Designing a nanobody against an AlpA family transcriptional regulator

The nanobody covers a mostly helical surface of an AlpA family transcriptional regulator from Pseudomonadota, spanning the N-terminal helix, the loop after it and nearby helices. All structures and binding effects here are computed, not measured.

Target: MKQAVAEELARRQERRNARPTGTAQYLGVSLATLWRWHAERPDFPRARKIGPRATVWDLNEIDAWLNAQEQ

Starting binder: QVQLVESGGGMVQPGGSLRLSCAASGFTFRHGTLSWVRRAPGKGPEWVSTIDGFRGTTSYADSVKGRFTISRDNAKNTLYLQMNSLKPEDTALYYCARLLYLIGGGPGVHWGQGTQVTVSS

Backbone model:
Amino acid sequence: MKQAVAEELARRQERRNARPTGTAQYLGVSLATLWRWHAERPDFPRARKIGPRATVWDLNEIDAWLNAQEQ
Amino acid sequence: QVQLVESGGGMVQPGGSLRLSCAASGFTFRHGTLSWVRRAPGKGPEWVSTIDGFRGTTSYADSVKGRFTISRDNAKNTLYLQMNSLKPEDTALYYCARLLYLIGGGPGVHWGQGTQVTVSS
């Protein structure tokens, strides 16, 4: 029951890609801190290039990383 | 620990209005993708509405569009559902649900005990 609801809710969620500034705002850190975490923390989610000047994070992956830190 | 506590349900006549609240704790509320899900008697869960934690984008099931409004107050850690023009088919136990993602796992959900909405003459 709970698993089926979780899967349904995930299907209903819009894609949550954010550019570096939006990702930093979402996390509550500076842009410099975002890139430092990306460079220095192997477990931090990878940014993806979706075009020559378009780099994004999947905020679902950011949320998964945040939830793991709250343990 | 995560807690979601729904309130504001009750009995109303068709055409009436109710405002549901969901008090949340134990997670960073502003990040939460939050939904209302309902269960009518003898039926499975039905998605009602979602509000995104990033852009605040809202979406609704076709059966409630134009009648229900989801909103959140990040300062109060509270999710709301304003329900107008209520119909007998809206009778259900309404749950506040938080969607979460786990590293290496599928999606998960937290939800509370629910609040009962009964629409009858």

Numbering runs sequentially along each chain rather than following an antibody scheme. Mutations are always in the binder.

1. This design changes R to H at position 55 and Y to S at position 101. In CDR2, R55 grazes target R15 and N17. In CDR3, Y101 packs against target Q13 and N60 and hydrogen-bonds to Q13 and, through its backbone, N67. Is the change neutral for binding? Result: No, it is predicted to be detrimental, with no reliable pose. Serine may be too short to replace tyrosine, though neither mutation is tested alone.

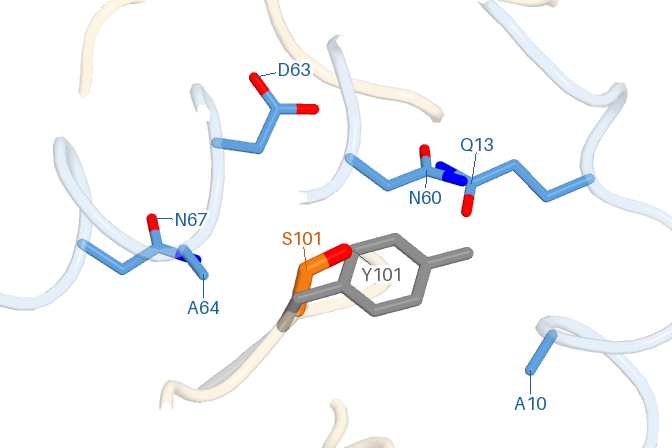
Y to S at position 101 near target Q13 and N60, with the old side chain gray, the new orange and target residues blue. Each close-up shows one of several predicted models, with close polar atoms joined by dashes; only those that persist from model to model count as bonds in the text.

2. Take R to S at position 30, L to Q at 100 and Y to R at 101. In CDR1, R30 hydrogen-bonds to the target's Y26 backbone; L100 brushes target N67, and Y101 meets Q13, N60 and N67. Is this likely to strengthen binding? Result: No, it is predicted to be neutral, so the start is kept. S30 loses the bond, while R101 keeps tyrosine's hydrogen bonds and adds packing against target D63 and A64. Gain and loss may cancel.

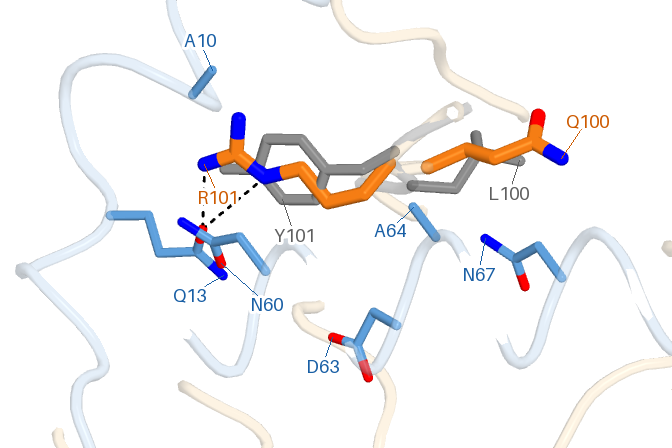
Y to R at position 101 and L to Q at 100, near target Q13, D63 and N67.

3. Now change R to S at position 30, H to R at 31 and I to F at 103. R30 and H31 hydrogen-bond to the target's Y26 backbone, and I103 rests on target A64. Is binding tightened or loosened? Result: Seemingly neither, as modelled, and the start stays. R31 adds target L66 and F103 adds W65 and A68, perhaps offsetting the bonds lost from position 30 and from binder Y101 to target N67.

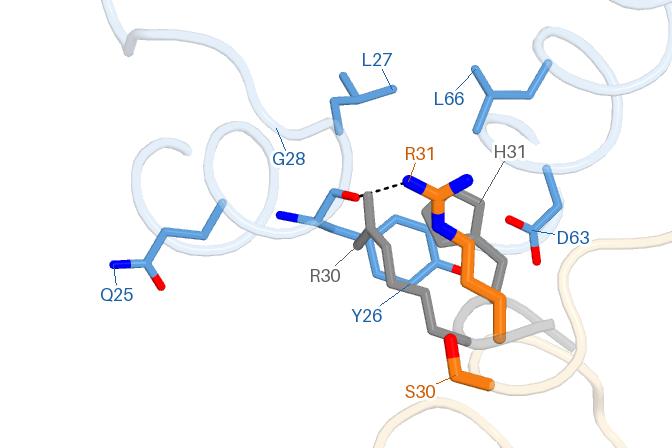
H to R at position 31 and R to S at 30, near target Y26 and L66.

4. Consider H to K at position 31, F to I at 54, L to M at 99 and Y to W at 101. On the target, H31 touches Y26; F54 covers A18, Y26 and L59; L99 covers L9, A10 and Q13; and Y101 bonds to Q13. Is binding impaired? Result: Yes, predicted binding is impaired, and the pose is uncertain. Reshaping four packing residues together may spoil the fit.

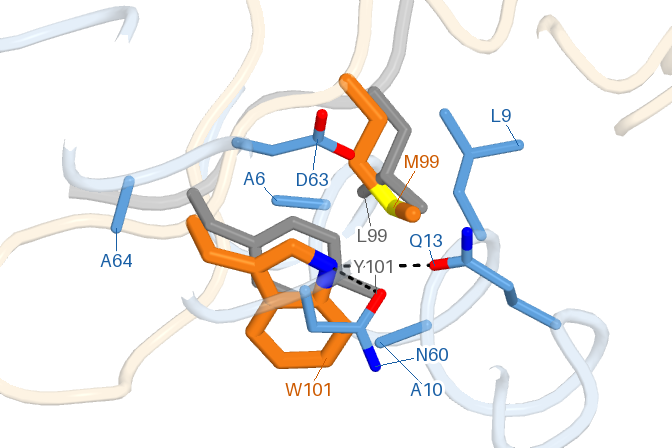
Y to W at position 101 and L to M at 99, near target L9, Q13 and N60.

5. Next come H to R at position 31, L to I at 100, Y to P at 101 and G to K at 108. H31 bonds to target Y26 and Y101 to Q13 and N67, while L100 and G108 skim target N67 and A6. Does the binder attach better than before? Result: No, it is expected to attach less well, with no dependable pose. Proline, lacking both a polar side chain and a backbone NH, is one suspect.

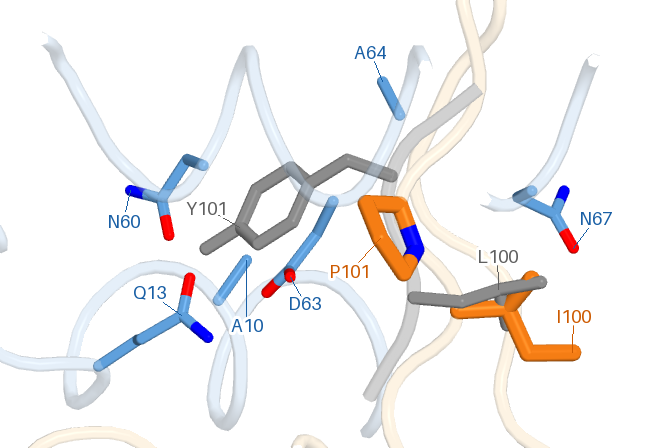
Y to P at position 101 and L to I at 100, near target Q13 and N67.

6. Change G to E at position 53, T to Q at 57 and V to Y at 109. G53 grazes target Y26, T57 lies against E14, and V109 against K2 and A6. Is this neutral for binding? Result: No, the computed effect is detrimental. All three side chains grow, so crowding is possible, but there is no trustworthy pose to show it.

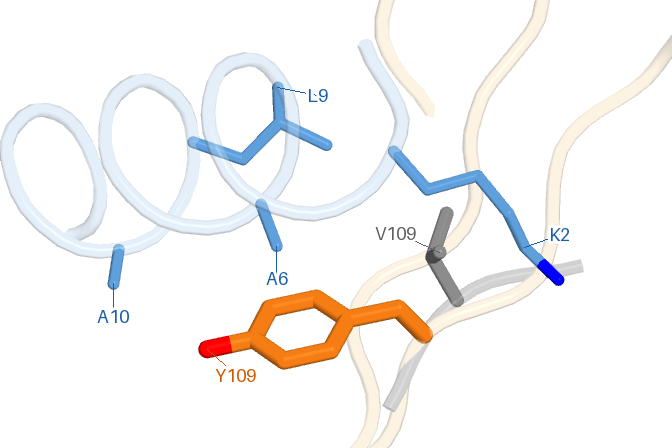
V to Y at position 109, near target K2 and A6.

7. Pair R to S at position 30 with S to D at 35. R30 bonds to target Y26, and S35 sits against target L9. Is stronger binding likely? Result: No, weaker binding is predicted, without a clear pose. S30 appears in two neutral designs, so the likelier cause is aspartate's charge beside a hydrophobic leucine.

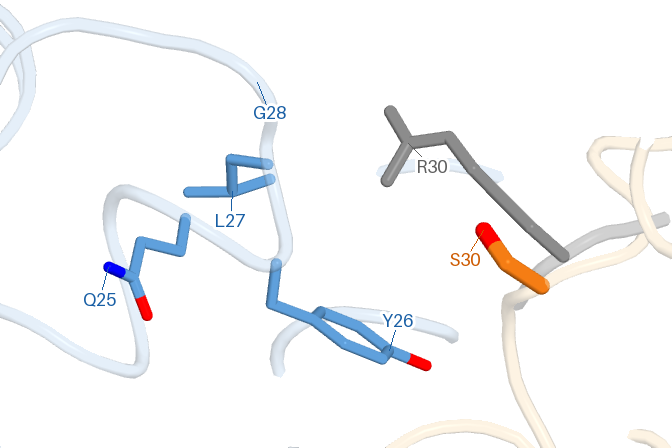
R to S at position 30, near target Q25 and Y26.

8. Still from the start, change F to L at position 29, H to V at 31 and Y to R at 101. F29 has no lasting target contact, H31 bonds to target Y26, and Y101 meets Q13, N60 and N67. Is binding tightened or loosened? Result: Tightened, by the look of the prediction, and this becomes the best design so far. V31 packs against target Y26 and L66, R101 adds D63 and A64, and L29 stays clear. New links join the binder's G32 and P107 backbones to target Y26 and Q3, and binder R98 forms a salt bridge with target E70. Valine may suit the hydrophobic patch while G32 replaces histidine's bond, but no mutation is isolated.

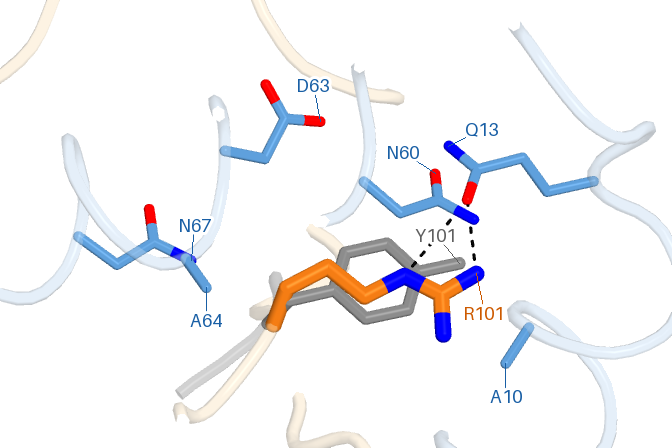
Y to R at position 101, near target Q13, N60 and D63.

9. To that design, add G to I at position 32, F to M at 54, A to L at 97 and L to F at 99. G32 and F54 both engage target Y26, A97 grazes L9, and L99 covers L9, A10 and Q13. Is binding impaired? Result: Yes, severely in the prediction, and no reliable pose emerges. Extra bulk at positions 32, 97 and 99 may not fit.

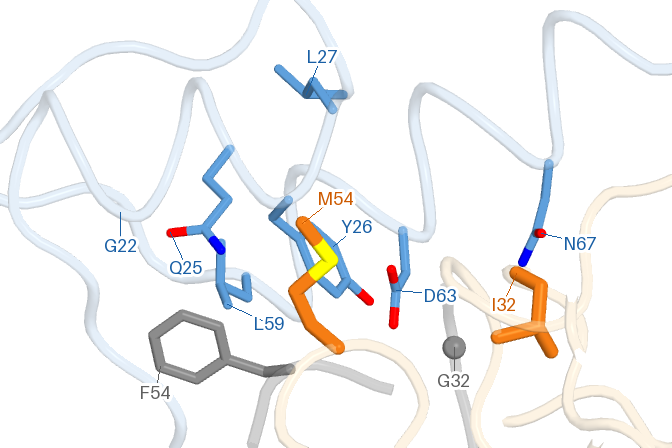
F to M at position 54 and G to I at 32, laid onto the earlier pose near target Y26 and L59.

10. Try R to S at position 30, V to H at 31, T to S at 33 and R to Y at 101. R30 and V31 contact target Y26, while T33 and R101 hydrogen-bond to target Q13. Does the binder attach better? Result: No, it is predicted to attach far less well, with its placement uncertain. Undoing two mutations from design 8 plausibly contributes.

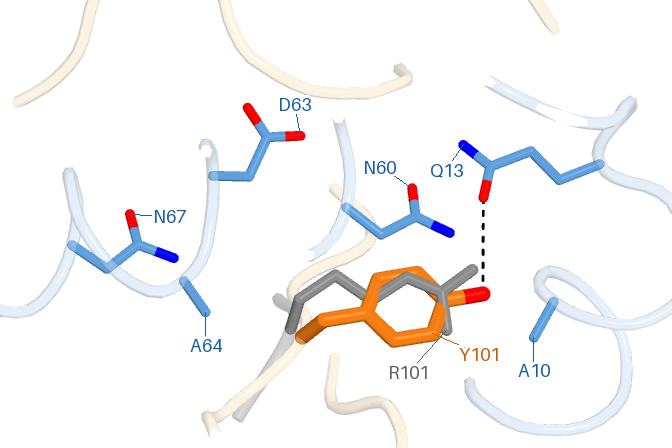
R to Y at position 101, near target Q13, N60 and D63.

11. Combine G to F at position 53 with R to I at 101. G53 skims target Y26, and R101 spans Q13, N60, D63 and A64. Is the change neutral? Result: No, it is computed to be highly detrimental, leaving no convincing pose. Isoleucine lacks arginine's reach and polar tip, though F53 could also matter.

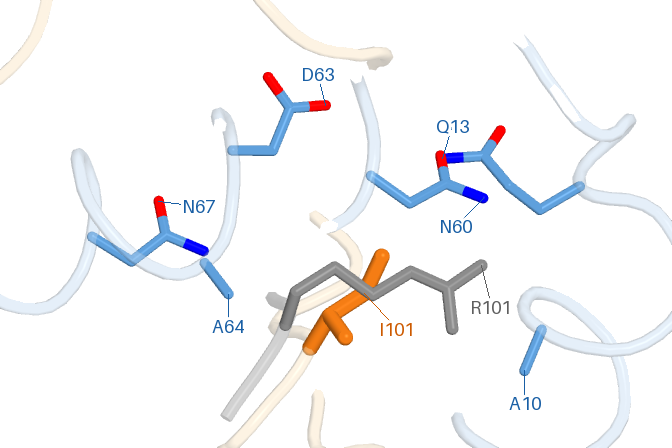
R to I at position 101, near target Q13 and N60.

12. Take G to F at position 53, L to Q at 100, L to N at 102 and G to K at 108. The old residues only brush target Y26, N67, A64 and A6, respectively. Is this likely to strengthen binding? Result: Yes, as modelled, and it becomes the best design so far. Q100 packs against target N67 and N102 hydrogen-bonds to it, suggesting that amides suit this polar spot. K108 hardly reaches target A6, and packing shifts elsewhere. F53 makes no stable contact, and its tolerance here points to I101 as the trouble in design 11.

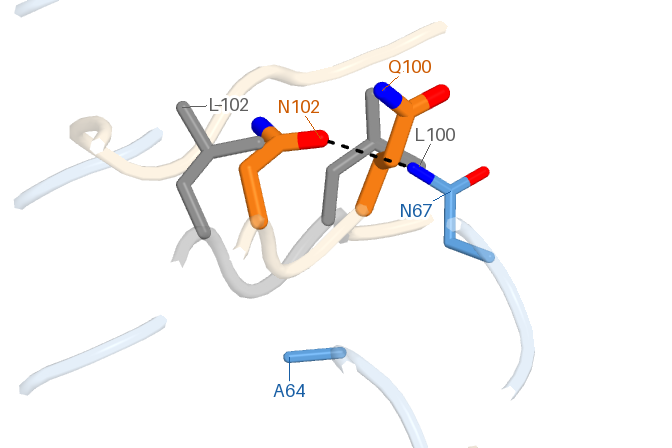
L to N at position 102 and L to Q at 100, near target A64 and N67.

13. From there, change R to G at position 55, R to P at 101, I to L at 103 and P to Y at 107. R55 now bonds to target N17, and R101 to A10 and N60. I103 covers target A64 and W65, and P107 covers A6, E7 and A10. Is binding tightened or loosened? Result: Greatly loosened, by prediction, with no settled pose. Losing both arginines' hydrogen bonds is a plausible cause.

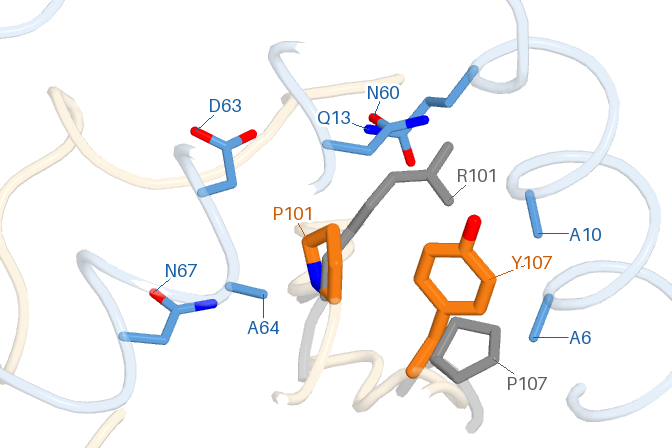
R to P at position 101 and P to Y at 107, near target A6, A10 and N60.

14. Consider T to Y at position 33, S to L at 35, L to W at 99 and I to E at 103. T33 bonds to target Q13, S35 and L99 meet L9, and I103 covers A64 and W65. Is binding impaired? Result: Yes, predicted binding falls sharply, and the pose is unresolved. Three larger residues may crowd the target's first helix, while glutamate brings charge to a nonpolar patch.

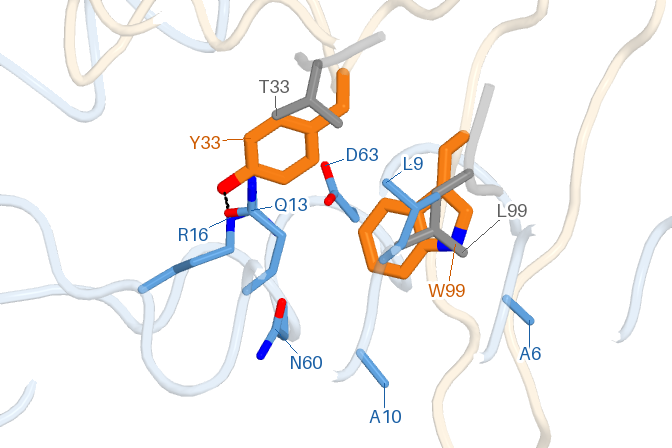
L to W at position 99 and T to Y at 33, near target L9 and Q13.

15. Pair D to I at position 52 with L to S at 99. D52 forms a salt bridge with target R16, and L99 lies across A6, L9 and A10. Does the binder attach better? Result: No, it is expected to attach far less well, with no reliable placement. Losing the charge pair, the hydrophobic packing or both could explain this.

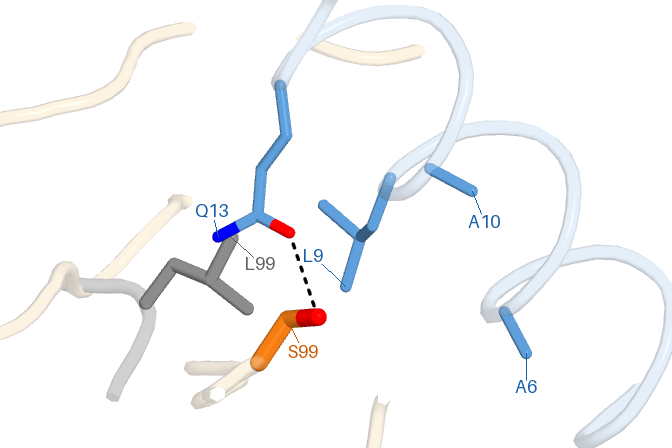
L to S at position 99, near target A6, L9 and A10.

16. Change R to S at position 30 and I to V at 103. R30 bonds to the target's Y26 backbone, and I103 covers target A64 and W65. Is this neutral for binding? Result: No, it is predicted to be beneficial, and both mutations are kept. S30 only grazes target Y26 and V103 retains just A64, so their contacts do not explain the gain. The interface may settle differently, since binder V31, D52 and F54 gain packing against target L66, R16 and A18, respectively, while F54 leaves Q25.

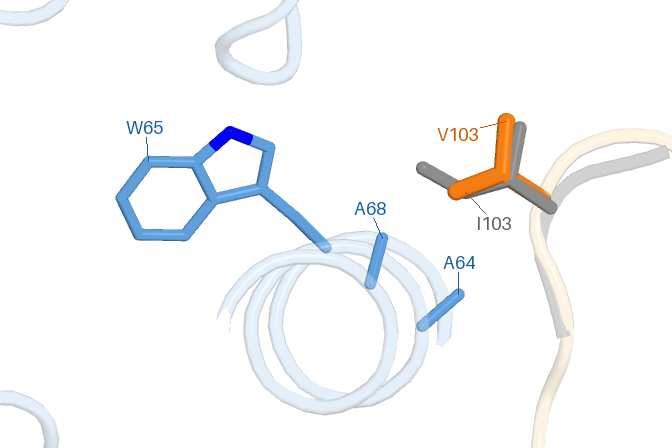
I to V at position 103, near target A64, W65 and A68.

The best design overall is design 16, which also carries the mutations of designs 8 and 12 and is predicted to bind far better than the start.

Final binder: QVQLVESGGGMVQPGGSLRLSCAASGFTLSVGTLSWVRRAPGKGPEWVSTIDFFRGTTSYADSVKGRFTISRDNAKNTLYLQMNSLKPEDTALYYCARLQRNVGGGPKVHWGQGTQVTVSS

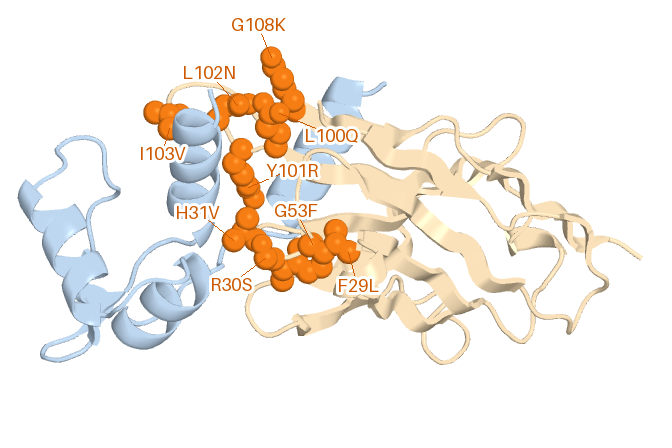
The final complex, with the target pale blue, the binder pale orange and side chains that differ from the start as orange spheres.

Along the target's first helix, the predictions favor nonpolar packing from binder P45, W47, L99, P107, V109 and W111, with small, uncharged S35 beside target L9. Around target Y26, they favor hydrophobic V31 and F54 and a backbone bond from G32. Polar contacts complete the interface: binder T33 with target Q13, acidic D52 with R16, and the amides Q100 and N102 with N67. The binder's long R101 bridges target A10, Q13 and N60, and a modest valine at 103 suffices against target A64.

Because the mutations come in groups, the cautions are inferences. The predictions argue against short side chains or proline at binder position 101, charge at 35, extra bulk facing the first helix, and giving up D52 and L99 together.